Mutational analysis of an antibody Fv designed against a Parafrankia excisionase-family protein

The target was a DNA binding domain-containing protein of the excisionase family from Parafrankia, and the sequence used may represent one domain of it.

Target sequence: MPALASSAVASTSGGHTEPLLTLDEVCSELRITRSTFYDWRLKGLAPKCITLPSRKVRVERSELEAWKAALRDAE

The starting design was an antibody Fv of 226 residues: VH: QVQLQQSGPELVRPGVSVKISCKGSGYTFTYHTMHWVKQSHAESLEWIGVIAAGRDFINYNQKFKDKATMTVDISSSTAYLELARLTSEDSAIYYCARFLLLLFAFDYWGQGTLVTVSS VL: DIVMTQTPKFLLVSAGDKVTITCKASQSISDKLTWYQQKPGQSPKLLIYYASNRHTGVPDRFTGSGYGTDFTFTISTVQAEDLAVYFCQQGRSLPFTFGGGTKVEIK

This is the structural model for those sequences.
């Protein structure tokens, strides 16, 4: 379970509310390194990120899914 | 079908500004980065910058940061390049181009907008 | 900025000749090198991405190779329709930079 102390952690009470993804979770799902993710981010090519007050970076599930759809759209 | 349609040619006098448009169609505009490229002559291509409307990202080539301003209008799927205080050195063809992560390349280019600054 | 040195600047060849163009990067760009073709009066067109992969619809006569700093683009048997300026472009670092171009003419 990602750290629930993250400021944008969604409640599990609704069953369809998802927590914000950590960079490690995104990279694991995409099977890429953090180095690759940061390289993409420097060029505007990574999924949109949210920077928390703690300065930690998160990605919304909807943004990751939109980003994936962009890859499929280019086929 | 992906298309990038640019605004028509501009013939202007030195010292004025111009604003070029690039309308993307056939794809989701916010999913991809848009770039601008200057072609001063047949053998000179220069990257101006990148704007990613859906990701709140913009980066300029330092050479152009005082000359060029890039914006987007998401509702019309249109990117803009504004060139300030034009001189004869700004006469060129300006292209918008979509950068595709999967290919790590510009896979679609606009038809180009000729800007001529008369001296 | 990464400087891309493209040679030669100009080639005058006969149909059926082999064309070889090189690009050298001032520092390693790994495989992030792209080749474009620009026919007269047209926009650039993607030919080769990731140094060696042909884009969809690009004929087999166009090939690319290289890694790091030295890259080669080849047209095995040039055809009249290949009259164009060819550009390499590095995608390793912003600002993206282009080679100076190679104008290929067919006699």
């Amino acid at each position: 379970m990602p750290a629930l102390a993250s400021s944008a952690v969604a409640s599990t009470s609704g069953g369809h509310t998802e927590p914000l993804l950590t960079l490690d979770e995104v990279c694991s799902e995409l099977r890429i390194t953090r180095s690759t993710f940061y390289d993409w981010r420097l060029k505007g090519l990574a999924p949109k990120c949210i920077t928390l007050p703690s300065r930690k970076v998160r990605v919304e599930r909807s943004e990751l899914e939109a980003w994936k759809a962009a890859l499929r759209d280019a086929e | 079908q992906v298309q990038l349609q640019q605004s028509g040619p501009e013939l202007v006098r030195p010292g004025v500004s111009v604003k070029i448009s690039c309308k993307g169609s056939g794809y989701t505009f916010t999913y991809h980065t848009m770039h601008w490229v200057k072609q001063s002559h047949a053998e000179s291509l220069e990257w101006i910058g990148v704007i990613a409307a859906g990701r709140d990202f913009i980066n300029y080539n330092q050479k152009f940061k005082d000359k060029a301003t890039m914006t987007v209008d998401i509702s019309s799927s249109t990117a803009y390049l504004e060139l300030a205080r034009l001189t004869s050195e700004d006469s060129a063809i300006y292209y918008c181009a979509r950068f595709l992560l999967l290919l790590f390349a510009f896979d679609y280019w606009g038809q180009g907008t000729l800007v001529t600054v008369s001296s | 900025d990464i400087v891309m040195t493209q040679t030669p600047k100009f080639l005058l060849v006969s149909a059926g000749d082999k064309v070889t163009i090189t690009c050298k990067a001032s520092q390693s760009i790994s495989d992030k090198l792209t080749w474009y073709q620009q026919k007269p009066g047209q926009s650039p067109k993607l030919l080769i991405y990731y140094a060696s992969n042909r884009h969809t619809g690009v004929p087999d006569r166009f090939t690319g190779s290289g890694y790091g700093t030295d890259f080669t683009f080849t047209i095995s048997t040039v055809q009249a329709e290949d009259l164009a300026v060819y550009f390499c472009q590095q995608g390793r670092s912003l600002p993206f930079t282009f080679g100076g171009g190679t104008k290929v003419e067919i006699k």

The site comprised a helical stretch from Asp39 to Lys43, the loop from Gly44 to Lys48, and a helical face from Glu63 to Ala74. In the starting model, the heavy chain's third complementarity-determining region (CDR-H3) covered a hydrophobic patch formed by Trp40, Leu45 and Trp67. CDR-H2 lay along the loop, CDR-H1 against the helical face, and CDR-L3 around Lys43.

Heavy- and light-chain residues carry the prefixes H: and L:, and target residues carry none. Numbering is sequential along each chain rather than following an antibody scheme. All structures and changes in binding came from a computer model's assessment of each interface, and none was measured. Each variant was built on, and compared with, the running best.

1. With threonine in place of H:Arg55, the modelled interface deteriorated severely. This CDR-H2 arginine had hydrogen-bonded to the backbone of Gly44 and Ala46 and lain against Lys48, whereas the variant could not be placed reliably on the target. Arginine can donate hydrogen bonds to exposed backbone carbonyls from a distance, and threonine was probably too short to do the same. The starting design remained the running best.

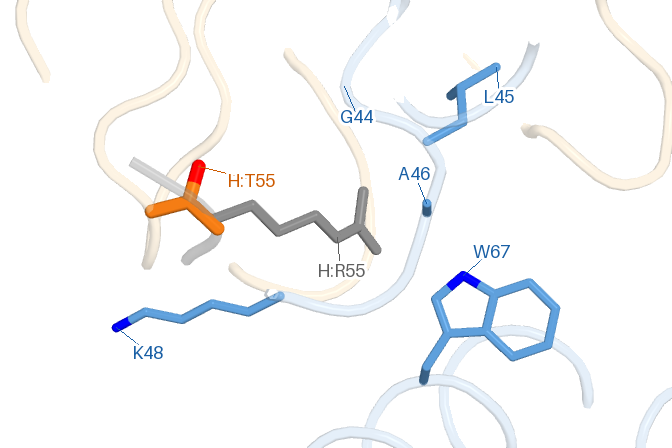
Threonine in place of H:Arg55, laid onto the earlier pose near Gly44, Ala46 and Lys48, with the old side chain gray, the new one orange and target residues blue. These views use one predicted model apiece and draw its polar contacts as dashes; the text follows the consensus of the predictions, so the two can differ.

2. Tryptophan in place of H:Leu101 was predicted to destabilize the complex greatly. From CDR-H3, the leucine had nestled against Trp40, Leu45 and Trp67, but with tryptophan the model found no dependable binding mode. Both side chains are hydrophobic, so the likely difficulty was shape: a broad, rigid indole may not fit where a compact, branched side chain did. The leucine was retained.

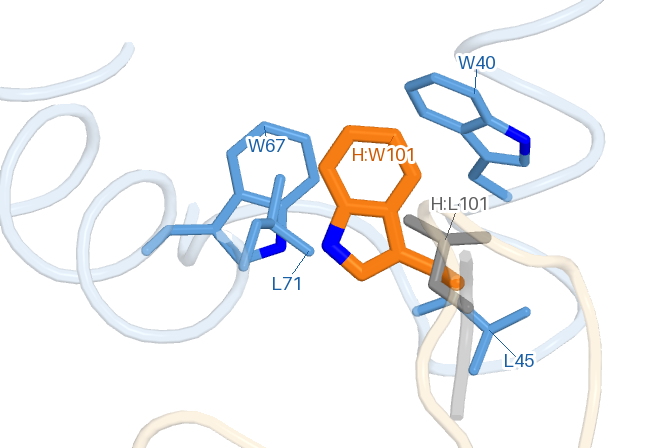
Tryptophan in place of H:Leu101, shown with Trp40, Leu45, Trp67 and Leu71.

3. Glutamate in place of L:Arg92 improved the modelled interface. The CDR-L3 arginine had formed a salt bridge with Asp39, but had also held a positive charge close to Lys43. Glutamate gave up the bridge, removed the like-charge pairing and preserved the backbone hydrogen bond to Lys43. Elsewhere, H:His32 gained a hydrogen bond to Asp73, and both it and H:Leu100 packed against that residue. Relief of repulsion and better seating of the heavy chain plausibly outweighed the lost bridge. This variant became the running best.

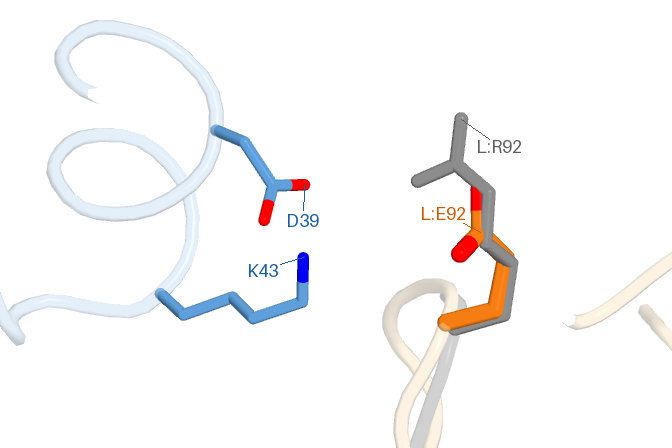
Glutamate in place of L:Arg92, shown with Asp39 and Lys43.

4. When tryptophan was put in place of L:Glu92, the modelled interface deteriorated. The hydrogen bond to Lys43 survived, consistent with its use of the binder's main chain. H:Leu101 reached Leu71, but H:His32 and H:Leu100 lost their hold on Asp73. Since tryptophan also lacks a positive charge, removing repulsion was apparently not the whole of glutamate's advantage. Its negative charge or smaller bulk may have helped as well, and it was kept.

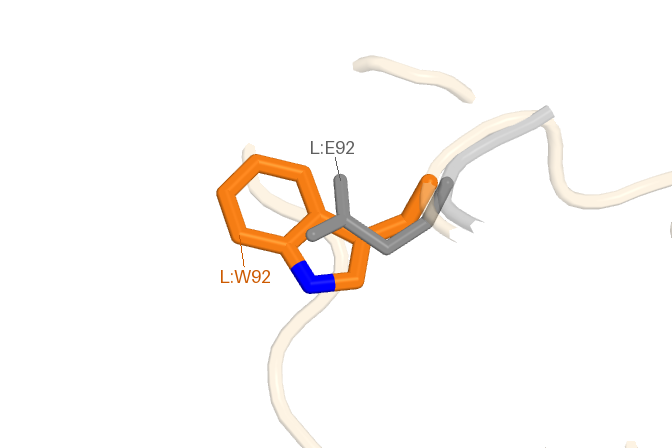
Tryptophan in place of L:Glu92, with no target residue near enough to be drawn.

5. Leucine in place of H:Tyr31 left the modelled interface essentially unchanged. The CDR-H1 tyrosine had rested on Ala69 and Ala70, and the leucine rested on Ala66 and Ala70. This alanine-rich helical surface seemed to accept either an aromatic or an aliphatic partner. With no gain from the mutation, tyrosine stayed.

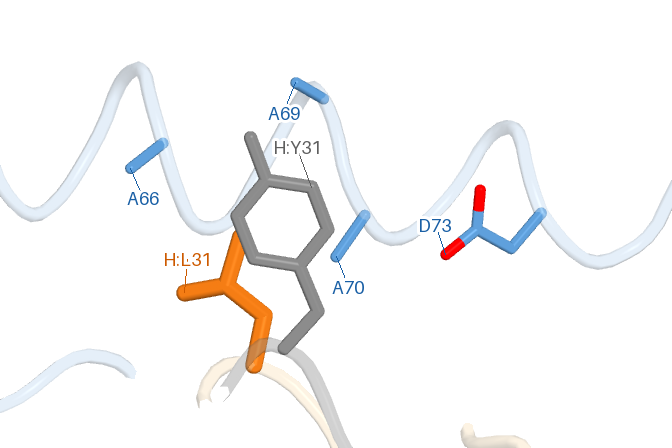
Leucine in place of H:Tyr31, shown with Ala66, Ala69, Ala70 and Asp73.

6. A large destabilization was predicted for valine in place of L:Lys32. The CDR-L1 lysine had only grazed Asp39, yet without it no trustworthy arrangement of the complex emerged. So slight a contact did not explain the size of the effect. The lysine may have complemented the aspartate's charge at a distance or supported the neighbouring binder loops, and it was retained.

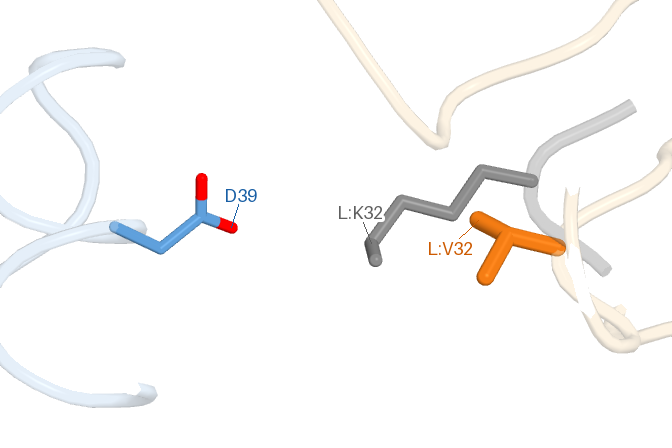
Valine in place of L:Lys32, shown with Asp39.

7. Threonine in place of H:Arg98 was predicted to destabilize the complex. At the base of CDR-H3, the arginine had made marginal contact with Asp73, while threonine made no lasting contact with the target. H:His32 lost its hydrogen bond and packing with Asp73, H:Tyr31 shifted from Ala69 to Ala66, and L:Lys32 gained a salt bridge with Asp39. The long, cationic side chain may have helped to hold the acidic end of the helix against the heavy chain. The mutation was discarded.

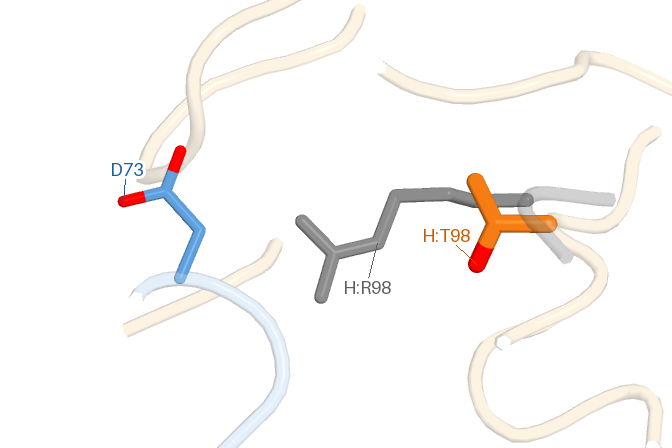
Threonine in place of H:Arg98, shown with Asp73.

8. The modelled interface deteriorated sharply with arginine in place of L:Gly91. The CDR-L3 glycine had scarcely met Lys43, and the arginine formed a backbone hydrogen bond to it. H:Leu101 gained contact with Leu71, and L:Lys32 bridged to Asp39 but also came close to the like charge of Lys43. Meanwhile, H:His32 lost its contacts with Ala70 and Asp73. A large cationic residue probably displaced the binder, at a cost that the new contacts did not repay. Glycine was kept.

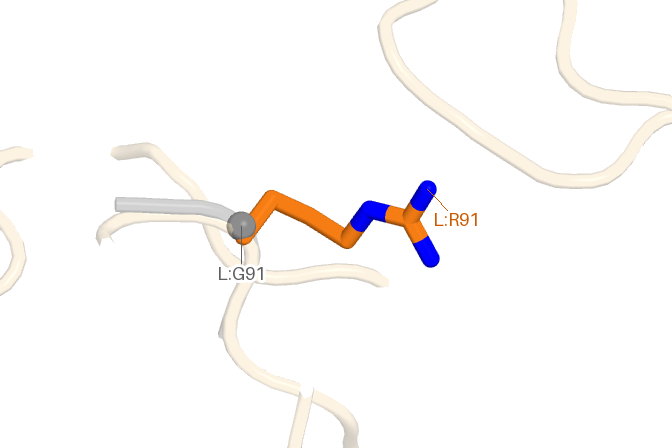
Arginine in place of L:Gly91, with no target residue within drawing range.

9. Phenylalanine in place of H:His32, valine in place of L:Ile29 and tyrosine in place of L:Phe96 were together predicted to destabilize the complex. The histidine had packed on Ala70 and Asp73 and hydrogen-bonded to the latter, whereas phenylalanine, which has no polar side-chain group, only lay against Ala74. Neither residue at L:29 engaged the target steadily, and both rings at L:96 packed on Lys43. Among other shifts, H:Leu100 left Asp73, H:Leu102 moved from Ala74 to Glu75, and L:Gly91 gained a backbone hydrogen bond to Lys43. Loss of the histidine's bond was a plausible cause, but the mutations were not tested separately. None was carried forward.

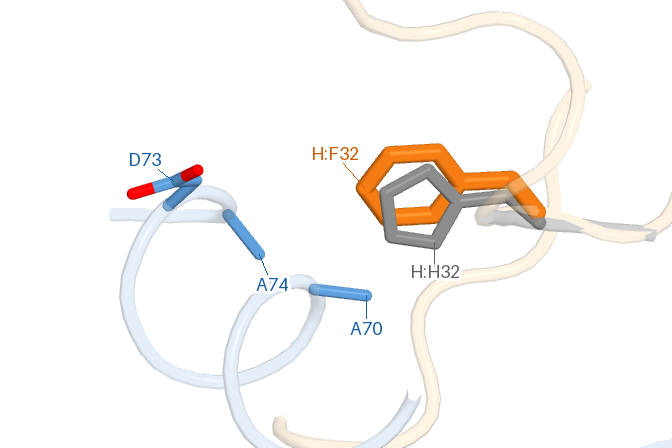
Phenylalanine in place of H:His32, shown with Ala70, Asp73 and Ala74.

10. Serine in place of H:Thr28 was predicted to stabilize the complex. The CDR-H1 threonine had made no persistent contact, whereas serine hydrogen-bonded to Asp73 through both its backbone and its side chain. H:Tyr27 also settled against Asp73, and H:Tyr31 exchanged Ala69 for Ala66 and Trp67, although H:His32 lost its packing on Ala70. Serine keeps threonine's hydroxyl but lacks its methyl group, which may have let the loop approach the aspartate more closely. This variant became the running best.

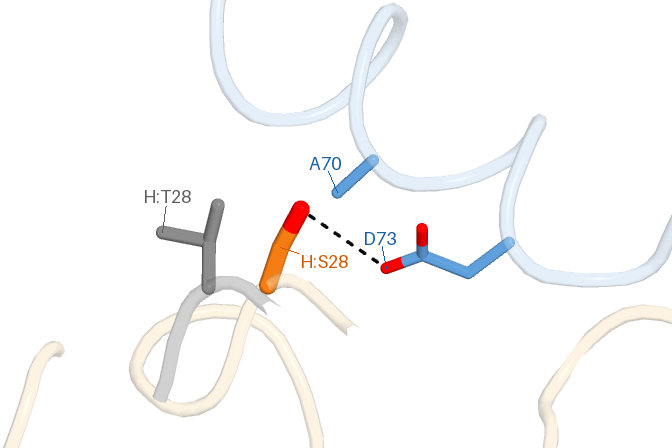
Serine in place of H:Thr28, shown with Ala70 and Asp73.

11. Combining phenylalanine in place of H:Tyr31, isoleucine in place of H:Thr33 and tryptophan in place of H:Phe99 made the modelled interface deteriorate markedly. The original residues had contacted, respectively, the helix at Ala66, Trp67 and Ala70, the loop at Gly44, and the hydrophobic patch at Leu45. The variant had no reliable docked structure. Because H:31 had earlier tolerated leucine, crowding by the larger residues at H:33 or H:99 seemed likelier than a need for the tyrosine hydroxyl, though no single cause was isolated. The running best was unchanged.

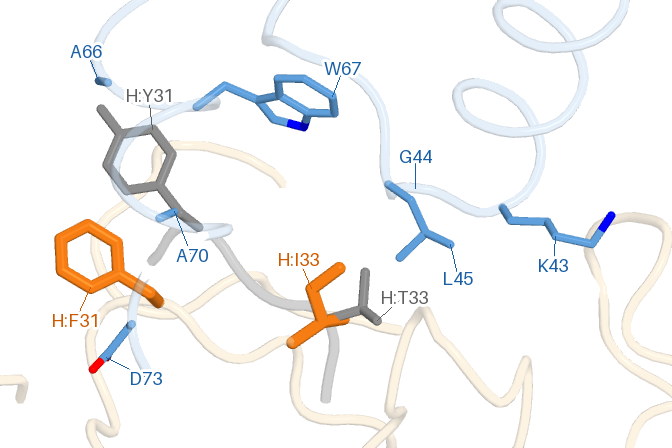
Phenylalanine in place of H:Tyr31 and isoleucine in place of H:Thr33, shown with target residues including Gly44, Leu45, Ala66, Trp67 and Ala70.

12. With aspartate in place of H:Tyr27, the complex was predicted to be less stable. The CDR-H1 tyrosine had packed against Asp73, but the aspartate had no steady partner on the target. H:Ser28 lost its backbone bond to Asp73, H:His32 its bond to the Ala70 backbone, and H:Tyr31 its contact with Trp67, while H:Leu101 gained Leu71. Removing the ring may have unsettled the loop, and a carboxylate near Asp73 may have added repulsion. Tyrosine was retained.

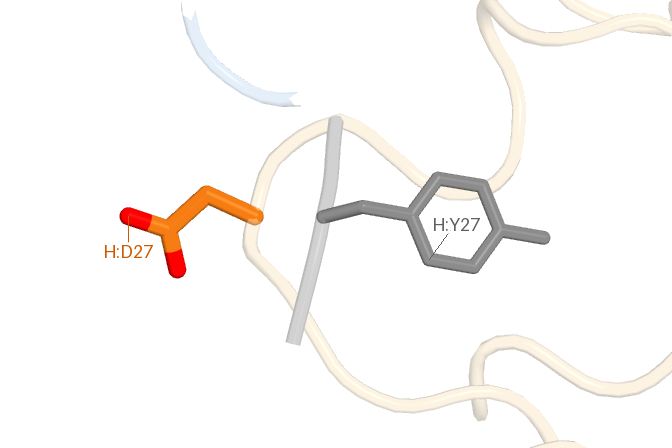
Aspartate in place of H:Tyr27, with the earlier binder laid onto the new pose and no target residue close enough to be drawn.

13. Leucine in place of H:Phe106 made no appreciable difference to the modelled interface. Neither side chain at this CDR-H3 position made sustained contact with the target, and the smaller hydrophobic residue was presumably accommodated within the binder. The running best stood.

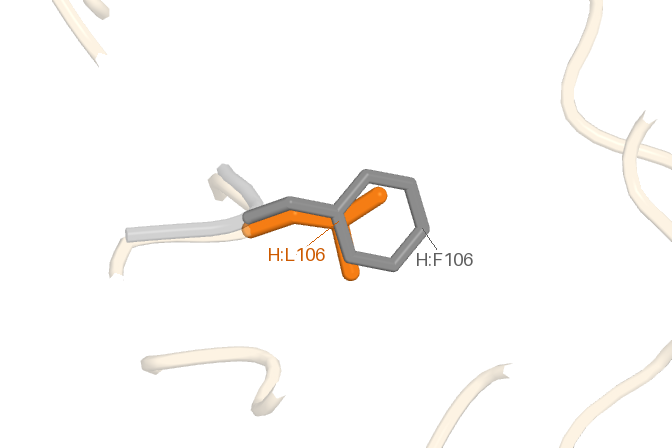
Leucine in place of H:Phe106, with no target residue near enough to appear.

14. Predicted stability stayed about the same with lysine in place of H:Thr30. This CDR-H1 position had no steady contact before or after the mutation, although the neighbouring H:Tyr31 lost its packing on Trp67. The added positive charge apparently found no partner, and it was not adopted.

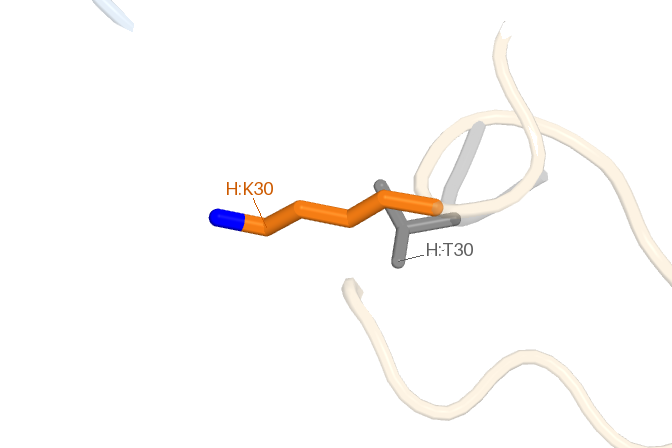
Lysine in place of H:Thr30, with no target residue close enough to be shown.

15. With isoleucine in place of H:Leu100, leucine in place of H:Phe106 and tyrosine in place of L:Leu94, the modelled interface improved. In CDR-H3, H:Leu100 had packed on Ala74, and isoleucine covered Asp73 as well, while H:106 remained out of contact. In CDR-L3, tyrosine preserved the leucine's packing on Lys43 and added a hydrogen bond to that residue's backbone. H:His32 regained its packing on Ala70, whereas H:Thr33 lost Gly44 and L:Phe96 lost Lys43. Since the H:106 mutation had been neutral alone, the benefit probably arose from one or both of the others. All three were carried forward.

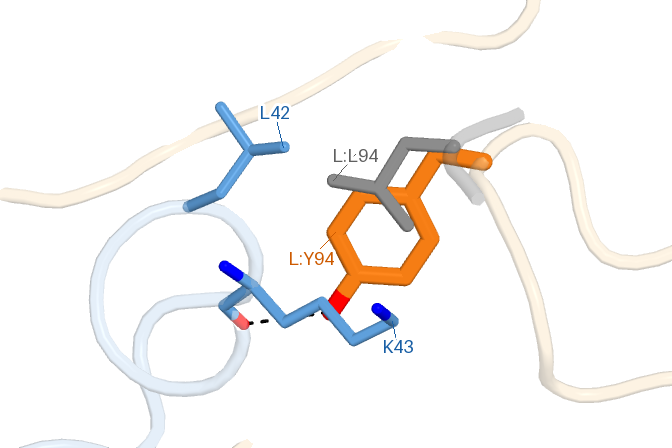
Tyrosine in place of L:Leu94, shown with Leu42 and Lys43.

The design from variant 15 was the best overall. It differed from the start by H:Ser28, H:Ile100, H:Leu106, L:Glu92 and L:Tyr94, and its interface was confidently modelled and predicted to be far better.

Final sequence: VH: QVQLQQSGPELVRPGVSVKISCKGSGYSFTYHTMHWVKQSHAESLEWIGVIAAGRDFINYNQKFKDKATMTVDISSSTAYLELARLTSEDSAIYYCARFILLLFALDYWGQGTLVTVSS VL: DIVMTQTPKFLLVSAGDKVTITCKASQSISDKLTWYQQKPGQSPKLLIYYASNRHTGVPDRFTGSGYGTDFTFTISTVQAEDLAVYFCQQGESYPFTFGGGTKVEIK

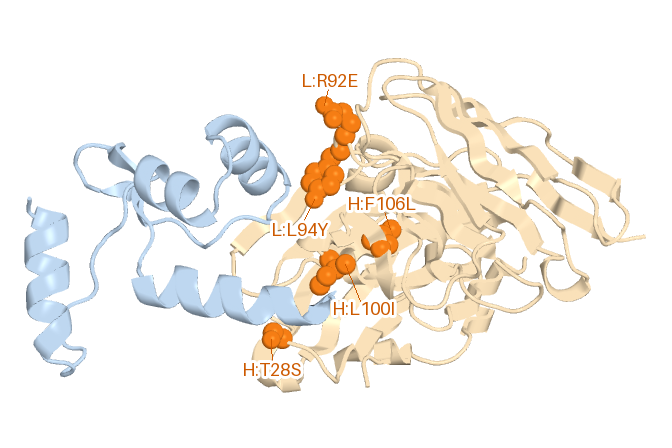
The whole final complex, with the target pale blue, the binder pale orange and the side chains that differ from the start as orange spheres.

Taken together, the predictions favored a hydrophobic centre with polar anchors on either side. The patch of Trp40, Leu45, Trp67 and Leu71 was covered by H:Leu101, flanked by H:Phe99, H:Leu102 and H:Phe104, and leucine suited H:101 far better than tryptophan. The target loop favored a long hydrogen-bond donor, H:Arg55, with H:Phe57 packed alongside. Around Asp73, the preferred set was a small hydroxyl at H:28, histidine at H:32, arginine at H:98, tyrosine at H:27 and an aliphatic residue at H:100, while H:31 accepted tyrosine or leucine. Near Asp39 and Lys43, the models favored lysine at L:32, glycine at L:91 and glutamate at L:92, with tyrosine at L:94 supported only in combination. They argued against added bulk in the hydrophobic centre, arginine in CDR-L3 beside Lys43, an acidic residue at H:27, and shortening H:Arg55, H:Arg98 or L:Lys32. Above all, they disfavored gaining contacts elsewhere at the expense of the hydrogen bonds to Asp73.